Nanobody design against an archaeal MoaD family protein

Target, a MoaD family protein from Archaea: MTSIVFRTFGNISAITKQNQMSMEFEGCTAEDFLNKLIEEFGEDMKKILFPGGSLSDLIFILINGRNIEGLEGLETKIKDGDTVSVLPMTAGG

Starting nanobody (both chains are numbered sequentially): DVQLQESGGGLVQAGGSLRLSCAASGSISDDAPFGWWRQAPGKEREFVARILRTGRAVLADSVKGRFTISIDSAENTLALQMNRLKPEDTAVYYCFAAQEGMYWGQGTQVTVSS

Modelled complex:
Amino acid sequence: MTSIVFRTFGNISAITKQNQMSMEFEGCTAEDFLNKLIEEFGEDMKKILFPGGSLSDLIFILINGRNIEGLEGLETKIKDGDTVSVLPMTAGG
Amino acid sequence: DVQLQESGGGLVQAGGSLRLSCAASGSISDDAPFGWWRQAPGKEREFVARILRTGRAVLADSVKGRFTISIDSAENTLALQMNRLKPEDTAVYYCFAAQEGMYWGQGTQVTVSS
Repeated sequence: MTSIVFRTFGNISAITKQNQMSMEFEGCTAEDFLNKLIEEFGEDMKKILFPGGSLSDLIFILINGRNIEGLEGLETKIKDGDTVSVLPMTAGG
Repeated sequence: DVQLQESGGGLVQAGGSLRLSCAASGSISDDAPFGWWRQAPGKEREFVARILRTGRAVLADSVKGRFTISIDSAENTLALQMNRLKPEDTAVYYCFAAQEGMYWGQGTQVTVSS
């Protein structure tokens, strides 16, 4: 069970109805966290994150400000107390 | 905080080329996406390209093979080389960076005449 602070932006915030929230999830990877998001928020979240079955090129995932693409991608480990940001690259900021 | 300023836009005939630049003030981490979006009249902004300082780049399918994105780490400057321009490429081009939020430039107009 990994405890993190989840920061949301843009149309992600429209789904969560919050800009920031505490979350716990089973597992330790970015992929495990994204699966938790889909479990919690359903099909609308899945369509934004995985529109073609793989992570959207329009979604960036930062762990403590670091993009997982510069780390181990979806296998990047998340630790207790990390801040995880999900950034949709859509207009309006 | 990061401030972004675009330059290099203008009017060009179809088939021509332009090179856009984006100067960043402030600190951008090595793995923060740094890139370009564009907005055509009456349309929503659409993704064009982004690059990490590690050199890994992603380009939209509509511009793949025609546009090249690069970063000059010494100058803290992002560039977009646009070749074989089409009227469909007419848009305001916005520089962006994504680290703990979204930072946008003010935009530069690119107009491609037929």

Nothing here rests on measurement; every structure and outcome is a prediction.

Candidate 1. The binder carrying P33R/F96L is predicted to underperform the starting design, the first incumbent. The changes put a positive charge in CDR1 and replace an aromatic ring in CDR3 with a smaller aliphatic group. Neither design is placed reliably on the target, so contacts cannot explain the decline.

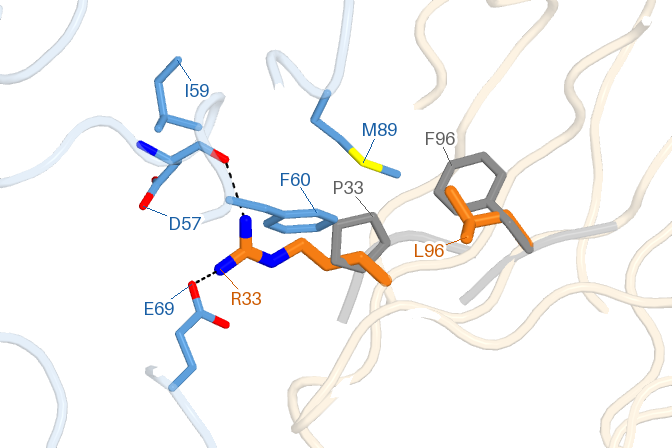
P33R/F96L near target F60 and M89, with the old binder overlaid on the new pose; old side chains are gray, new ones orange and target residues blue. These views use one predicted model apiece and draw its polar contacts as dashes; the text goes by what most predictions agree on, which may be fewer bonds.

Candidate 2. Under L52I/E100W, the interface is expected to become neither stronger nor weaker. CDR2 receives an isomer of leucine, and CDR3 trades an acid for a large indole. The binding mode remains uncertain, and the starting design stays.

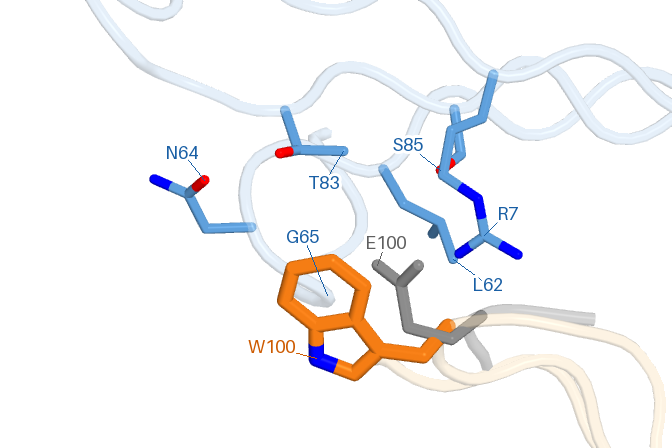
E100W with target R7, L62 and S85.

Candidate 3. When R50H/A98T is modeled, the complex is destabilized. Histidine shortens a CDR2 side chain and largely removes its charge, while threonine adds a polar branch in CDR3. With no dependable arrangement before or after, the cause is unresolved.

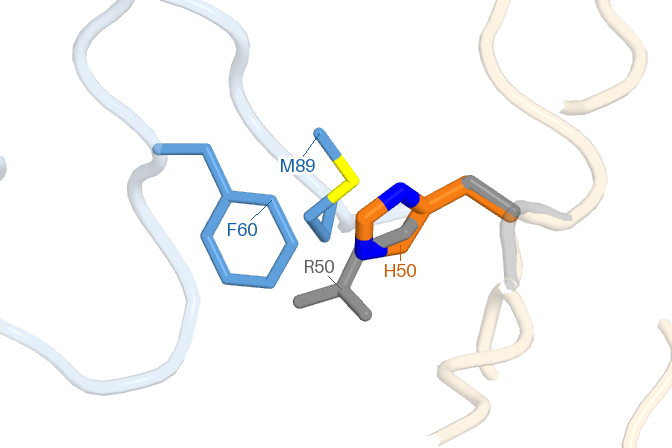
R50H near target F60 and M89, with the old binder overlaid on the new pose.

Candidate 4. The modeled complex suggests that R56K/F96Q greatly tightens binding, and a well-defined pose emerges. In CDR3, Q96 lies against target M89 and hydrogen-bonds to the backbone of target T90, which a phenylalanine side chain cannot do. In CDR2, K56 only grazes target E69. The contacts suggest a larger role for glutamine, but the changes are not tested separately. Both are carried forward.

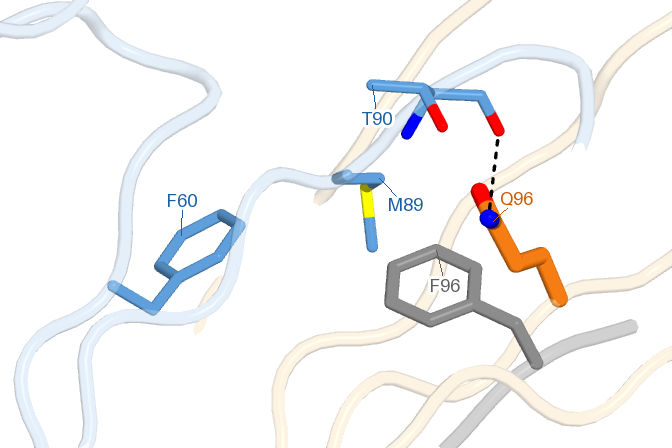
F96Q with target F60, M89 and T90.

Candidate 5. Set against the new incumbent, F34W/G35L is predicted to bind more weakly. Both original CDR1 residues lightly touch target M89; afterwards W34 has no stable partner and L35 just reaches target L58. Binder R50 loses target M89, binder L52 loses target F60, and the hydrogen bond from binder Q96 disappears. The added bulk may displace these neighbors, at a cost that new contacts, including a salt bridge from binder R50 to target E69, do not repay.

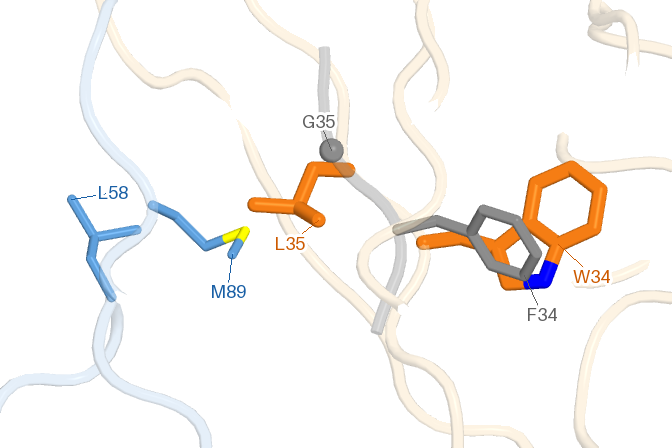
F34W/G35L with target L58 and M89.

Candidate 6. For F34Y/R50N, computed binding is far worse, and the pose becomes uncertain. In the incumbent, R50 forms a salt bridge with target D57, hydrogen-bonds to its backbone and rests on target F60 and M89. Asparagine lacks the reach and charge to do all this, a plausible cause, although the hydroxyl added at binder position 34 may contribute.

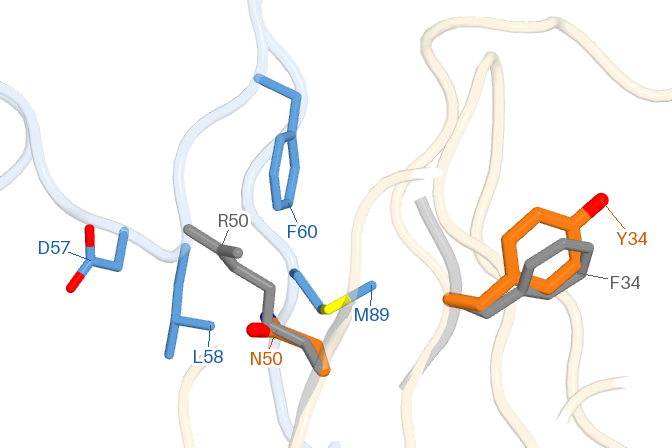
F34Y/R50N overlaid on the incumbent's pose, near target D57, F60 and M89.

Candidate 7. The binder carrying P33L/Q96M falls short of the incumbent in predicted binding. Like proline, binder L33 contacts target F60 and M89. Binder M96 still meets target M89 but cannot donate glutamine's hydrogen bond to target T90. That loss may matter, as may the separation of binder L52 from target F60 and binder W104 from target A91, even though binder R45 now reaches A91.

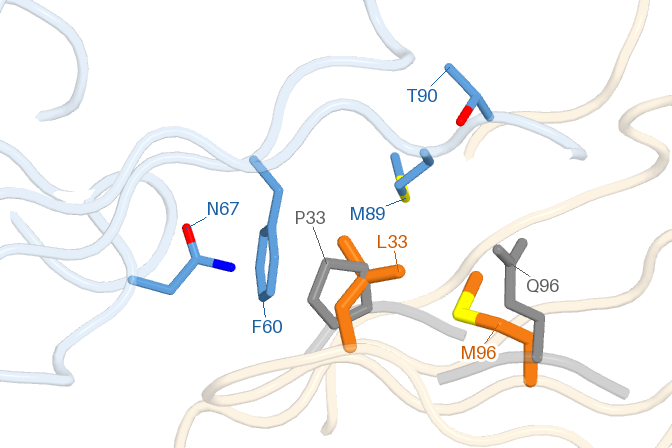
P33L/Q96M with target F60, M89 and T90.

Candidate 8. Under R50L/E100D, the interface is expected to become much weaker, and no reliable pose remains. Leucine is hydrophobic but cannot reproduce the polar bonds between binder R50 and target D57. The incumbent's E100 pairs with target R7 and hydrogen-bonds to target S85; aspartate keeps the charge but may be too short. Either change, or both, could be responsible.

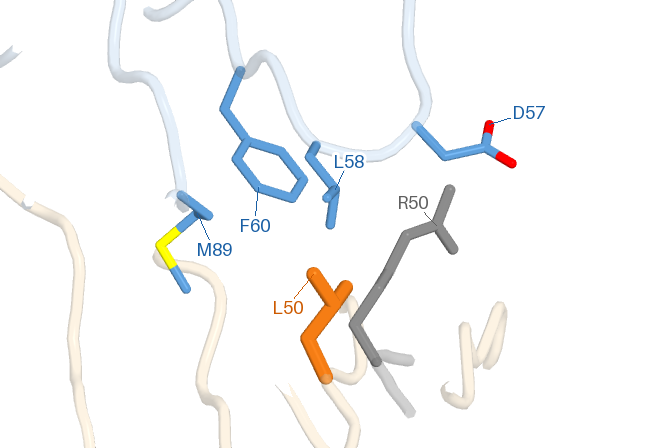
R50L with target D57, L58, F60 and M89.

Candidate 9. When D31T/P33L is modeled, the complex loses stability. In CDR1, T31 preserves aspartate's contacts with target N67, including the hydrogen bond to its backbone, and adds packing against target R66. Binder L33 retains proline's partners. The cost may lie elsewhere: binder L52 leaves target F60, and binder Q96 loses its bond to target T90. Candidate 7 also loses the L52 contact, hinting that the shared leucine disturbs the fit.

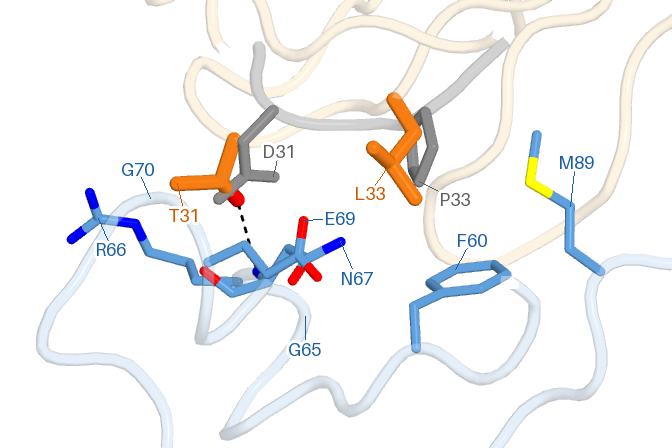
D31T/P33L with target F60, R66, N67 and M89.

Candidate 10. Modeling suggests that G35D/A98G loosens binding sharply, leaving the binder without a clear placement. The incumbent's A98 sits against target M89, which its G35 also brushes. Removing the alanine methyl and introducing a carboxylate near this nonpolar side chain could each be unfavorable.

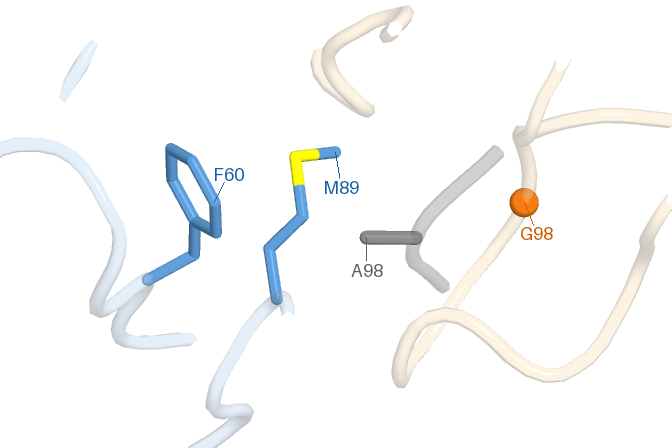
A98G overlaid on the incumbent's pose, near target F60 and M89.

Candidate 11. Compared with the incumbent, D31Y/K56W has weaker predicted binding. Binder Y31 lies against target R66 and N67 but gives up aspartate's hydrogen bond to the N67 backbone. Binder W56, like lysine, scarcely reaches target E69. The larger rings apparently bury too little to offset the polar groups they replace.

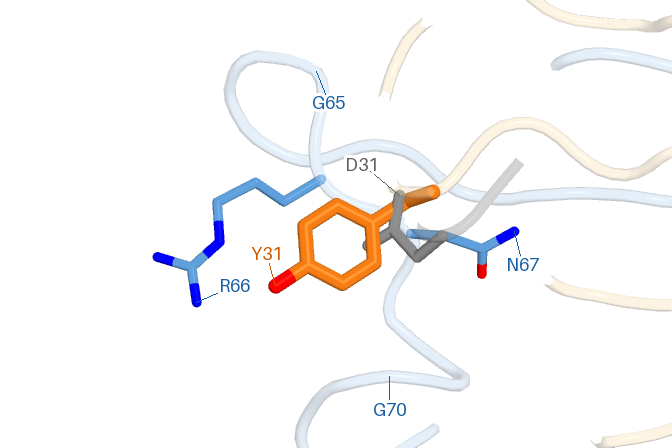
D31Y with target R66 and N67.

Candidate 12. For D31N/E100I, modeled binding is judged far worse. Binder N31 has no lasting contact in place of those with target N67. Binder I100 only skims target F9, having lost the salt bridge to target R7 and the hydrogen bond to target S85. The pose shifts, and binder M102 leaves target M89. The two acids may help hold the orientation, though their separate shares are unknown.

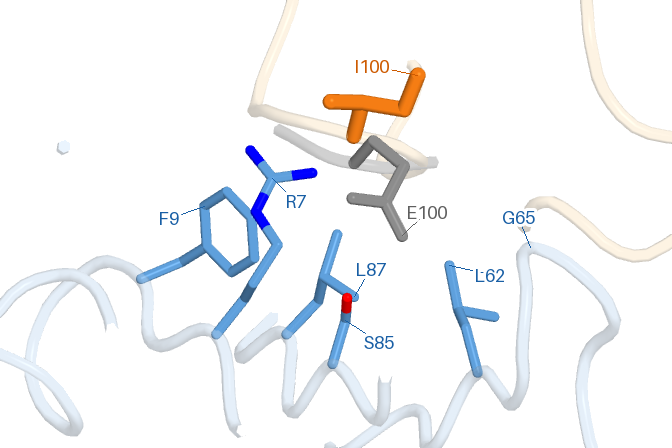
E100I with target R7, F9 and S85.

Candidate 13. The binder carrying G101E/M102L is predicted to outperform the incumbent. In CDR3, glycine's faint contacts with target F9 and L87 vanish, and E101 finds no steady partner. Binder L102 rests on target T90, whereas methionine meets target P88, M89 and G93. Elsewhere, binder K56 gains a hydrogen bond to the backbone of target E69. The local contacts do not readily explain the gain. Both changes are kept.

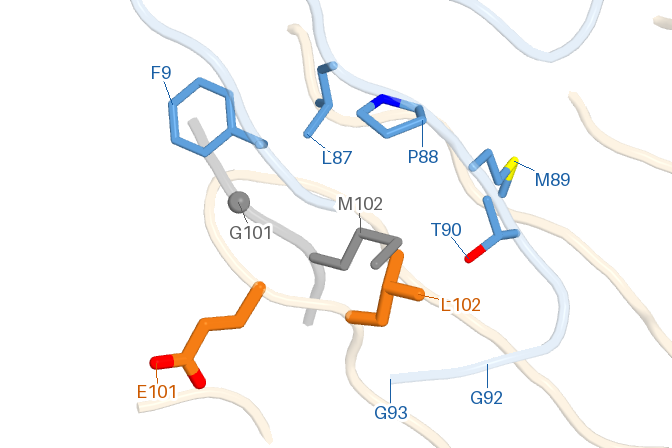
G101E/M102L with target P88, M89, T90 and G93.

Candidate 14. Under F34V/L52I, the interface is expected to become much stronger. Binder V34 remains marginal to target M89, while binder I52 keeps target F60 and E69 and adds N67. The binder's backbone now hydrogen-bonds to target N67 through D31 and to target E69 through K56, the latter replacing lysine's earlier bond. The β-branched residues may seat CDR1 and CDR2 more closely. L52I also appears in the neutral candidate 2, so any benefit from it may depend on context. This candidate becomes the incumbent.

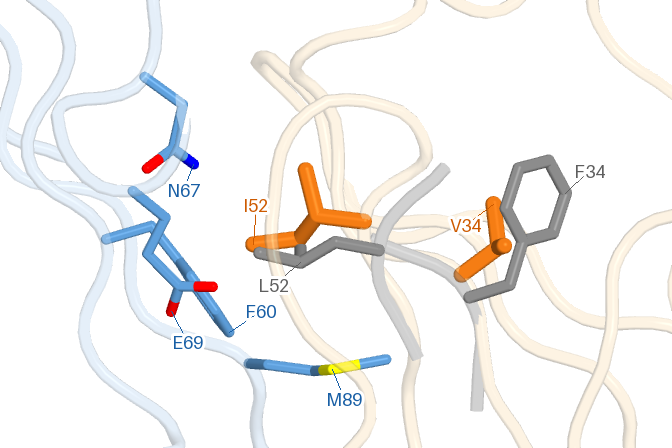
F34V/L52I with target F60, N67, E69 and M89.

Candidate 15. When I52F/G55R is modeled, the complex is strongly destabilized. Binder F52 contacts target N67, E69 and G70 but no longer F60. Also in CDR2, R55 only brushes target E69, as glycine already does, and the backbone bond from binder K56 to that residue is lost. Extra bulk at either position may distort the loop.

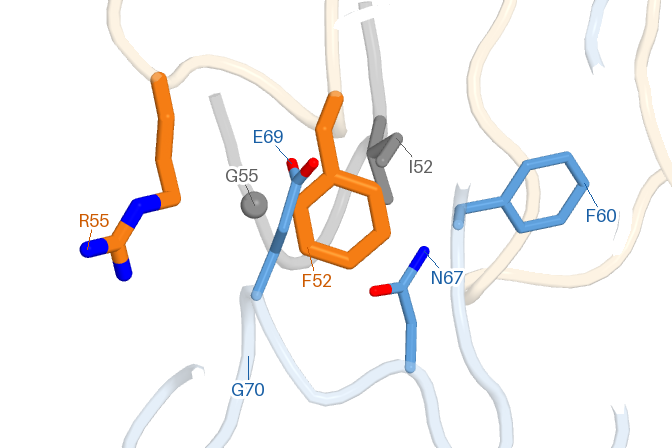
I52F/G55R with target F60, N67, E69 and G70.

Candidate 16. The model indicates that P33I/R50N greatly loosens binding, and the pose is no longer trustworthy. In the incumbent, both residues cover target F60 and M89, and R50 also bonds to the backbone of target D57 and pairs with target E69. Every replacement of this arginine accompanies a decline, which suggests it is important, although none is made alone.

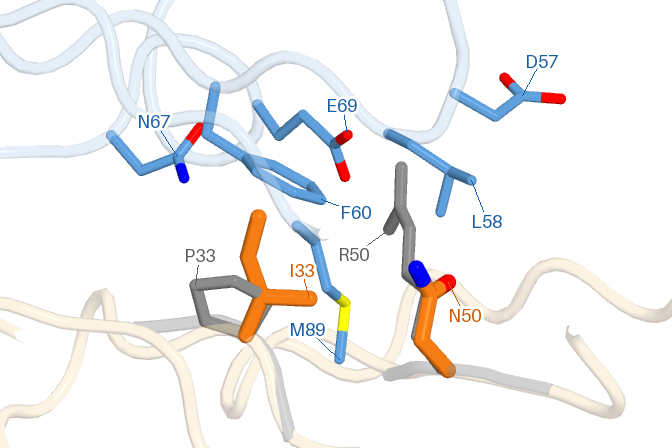
P33I/R50N overlaid on the incumbent's pose, near target D57, F60, E69 and M89.

Candidate 17. Against the incumbent, P33D/L102Y is predicted to bind far more weakly, with no settled pose. Aspartate puts a charge where proline meets the nonpolar target F60 and M89, a likely penalty. Tyrosine may also crowd the site where leucine lightly touches target P88, T90 and G92.

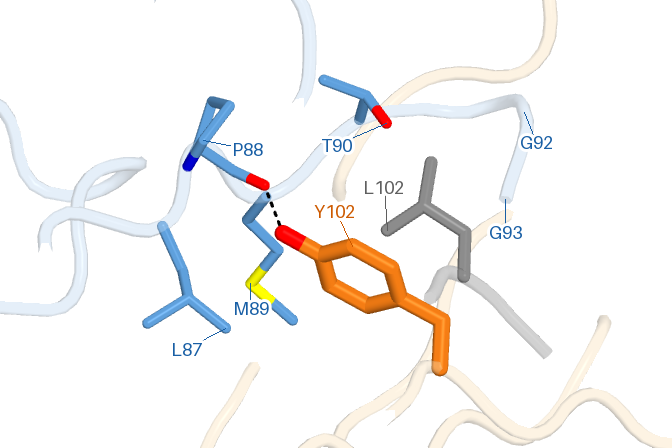
L102Y with target P88, T90 and G92.

The best design overall is candidate 14, which carries F34V/L52I/R56K/F96Q/G101E/M102L. It has a confidently modeled interface and is predicted to bind far better than the start.

Final sequence: DVQLQESGGGLVQAGGSLRLSCAASGSISDDAPVGWWRQAPGKEREFVARIIRTGKAVLADSVKGRFTISIDSAENTLALQMNRLKPEDTAVYYCQAAQEELYWGQGTQVTVSS

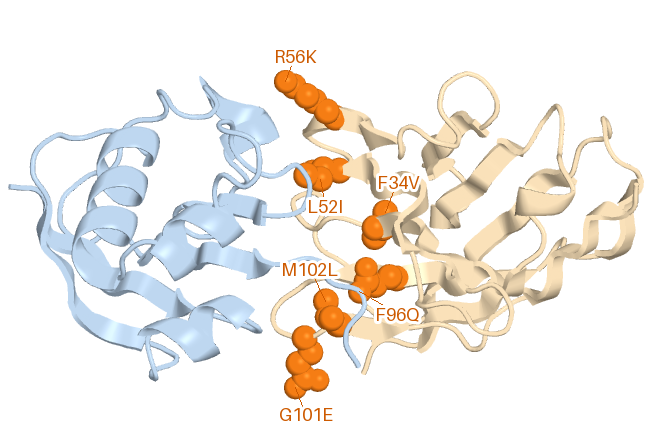
The final complex, with the target pale blue, the binder pale orange and side chains that differ from the start as orange spheres.

The predictions favor a binder that closely covers target F60 and M89. Binder P33 and the long side chain of R50 contact both, with I52 on F60 and with Q96 and A98 on M89. Framework aromatics, never varied here, extend this surface: binder W37 and F47 meet target L58, and binder W37 and W104 meet target A91.

Around this patch, the models favor polar groups of suitable length and charge. These are arginine at binder position 50 for target D57 and E69, glutamine at 96 for the target T90 backbone, aspartate at 31 for target R66 and N67, and glutamate at 100 for target R7. Valine at binder position 34 and glycine at 35 and 55 appear to suit the fit.

The predictions disfavor replacing binder P33 or R50, placing acids beside target M89, and adding bulk at binder positions 34, 35, 52 or 55, although each lesson is inferred from paired changes. A new contact is not sufficient by itself: the salt bridge from binder R50 to target E69 occurs in the final design, but also in several poorer candidates that give up other packing or hydrogen bonds.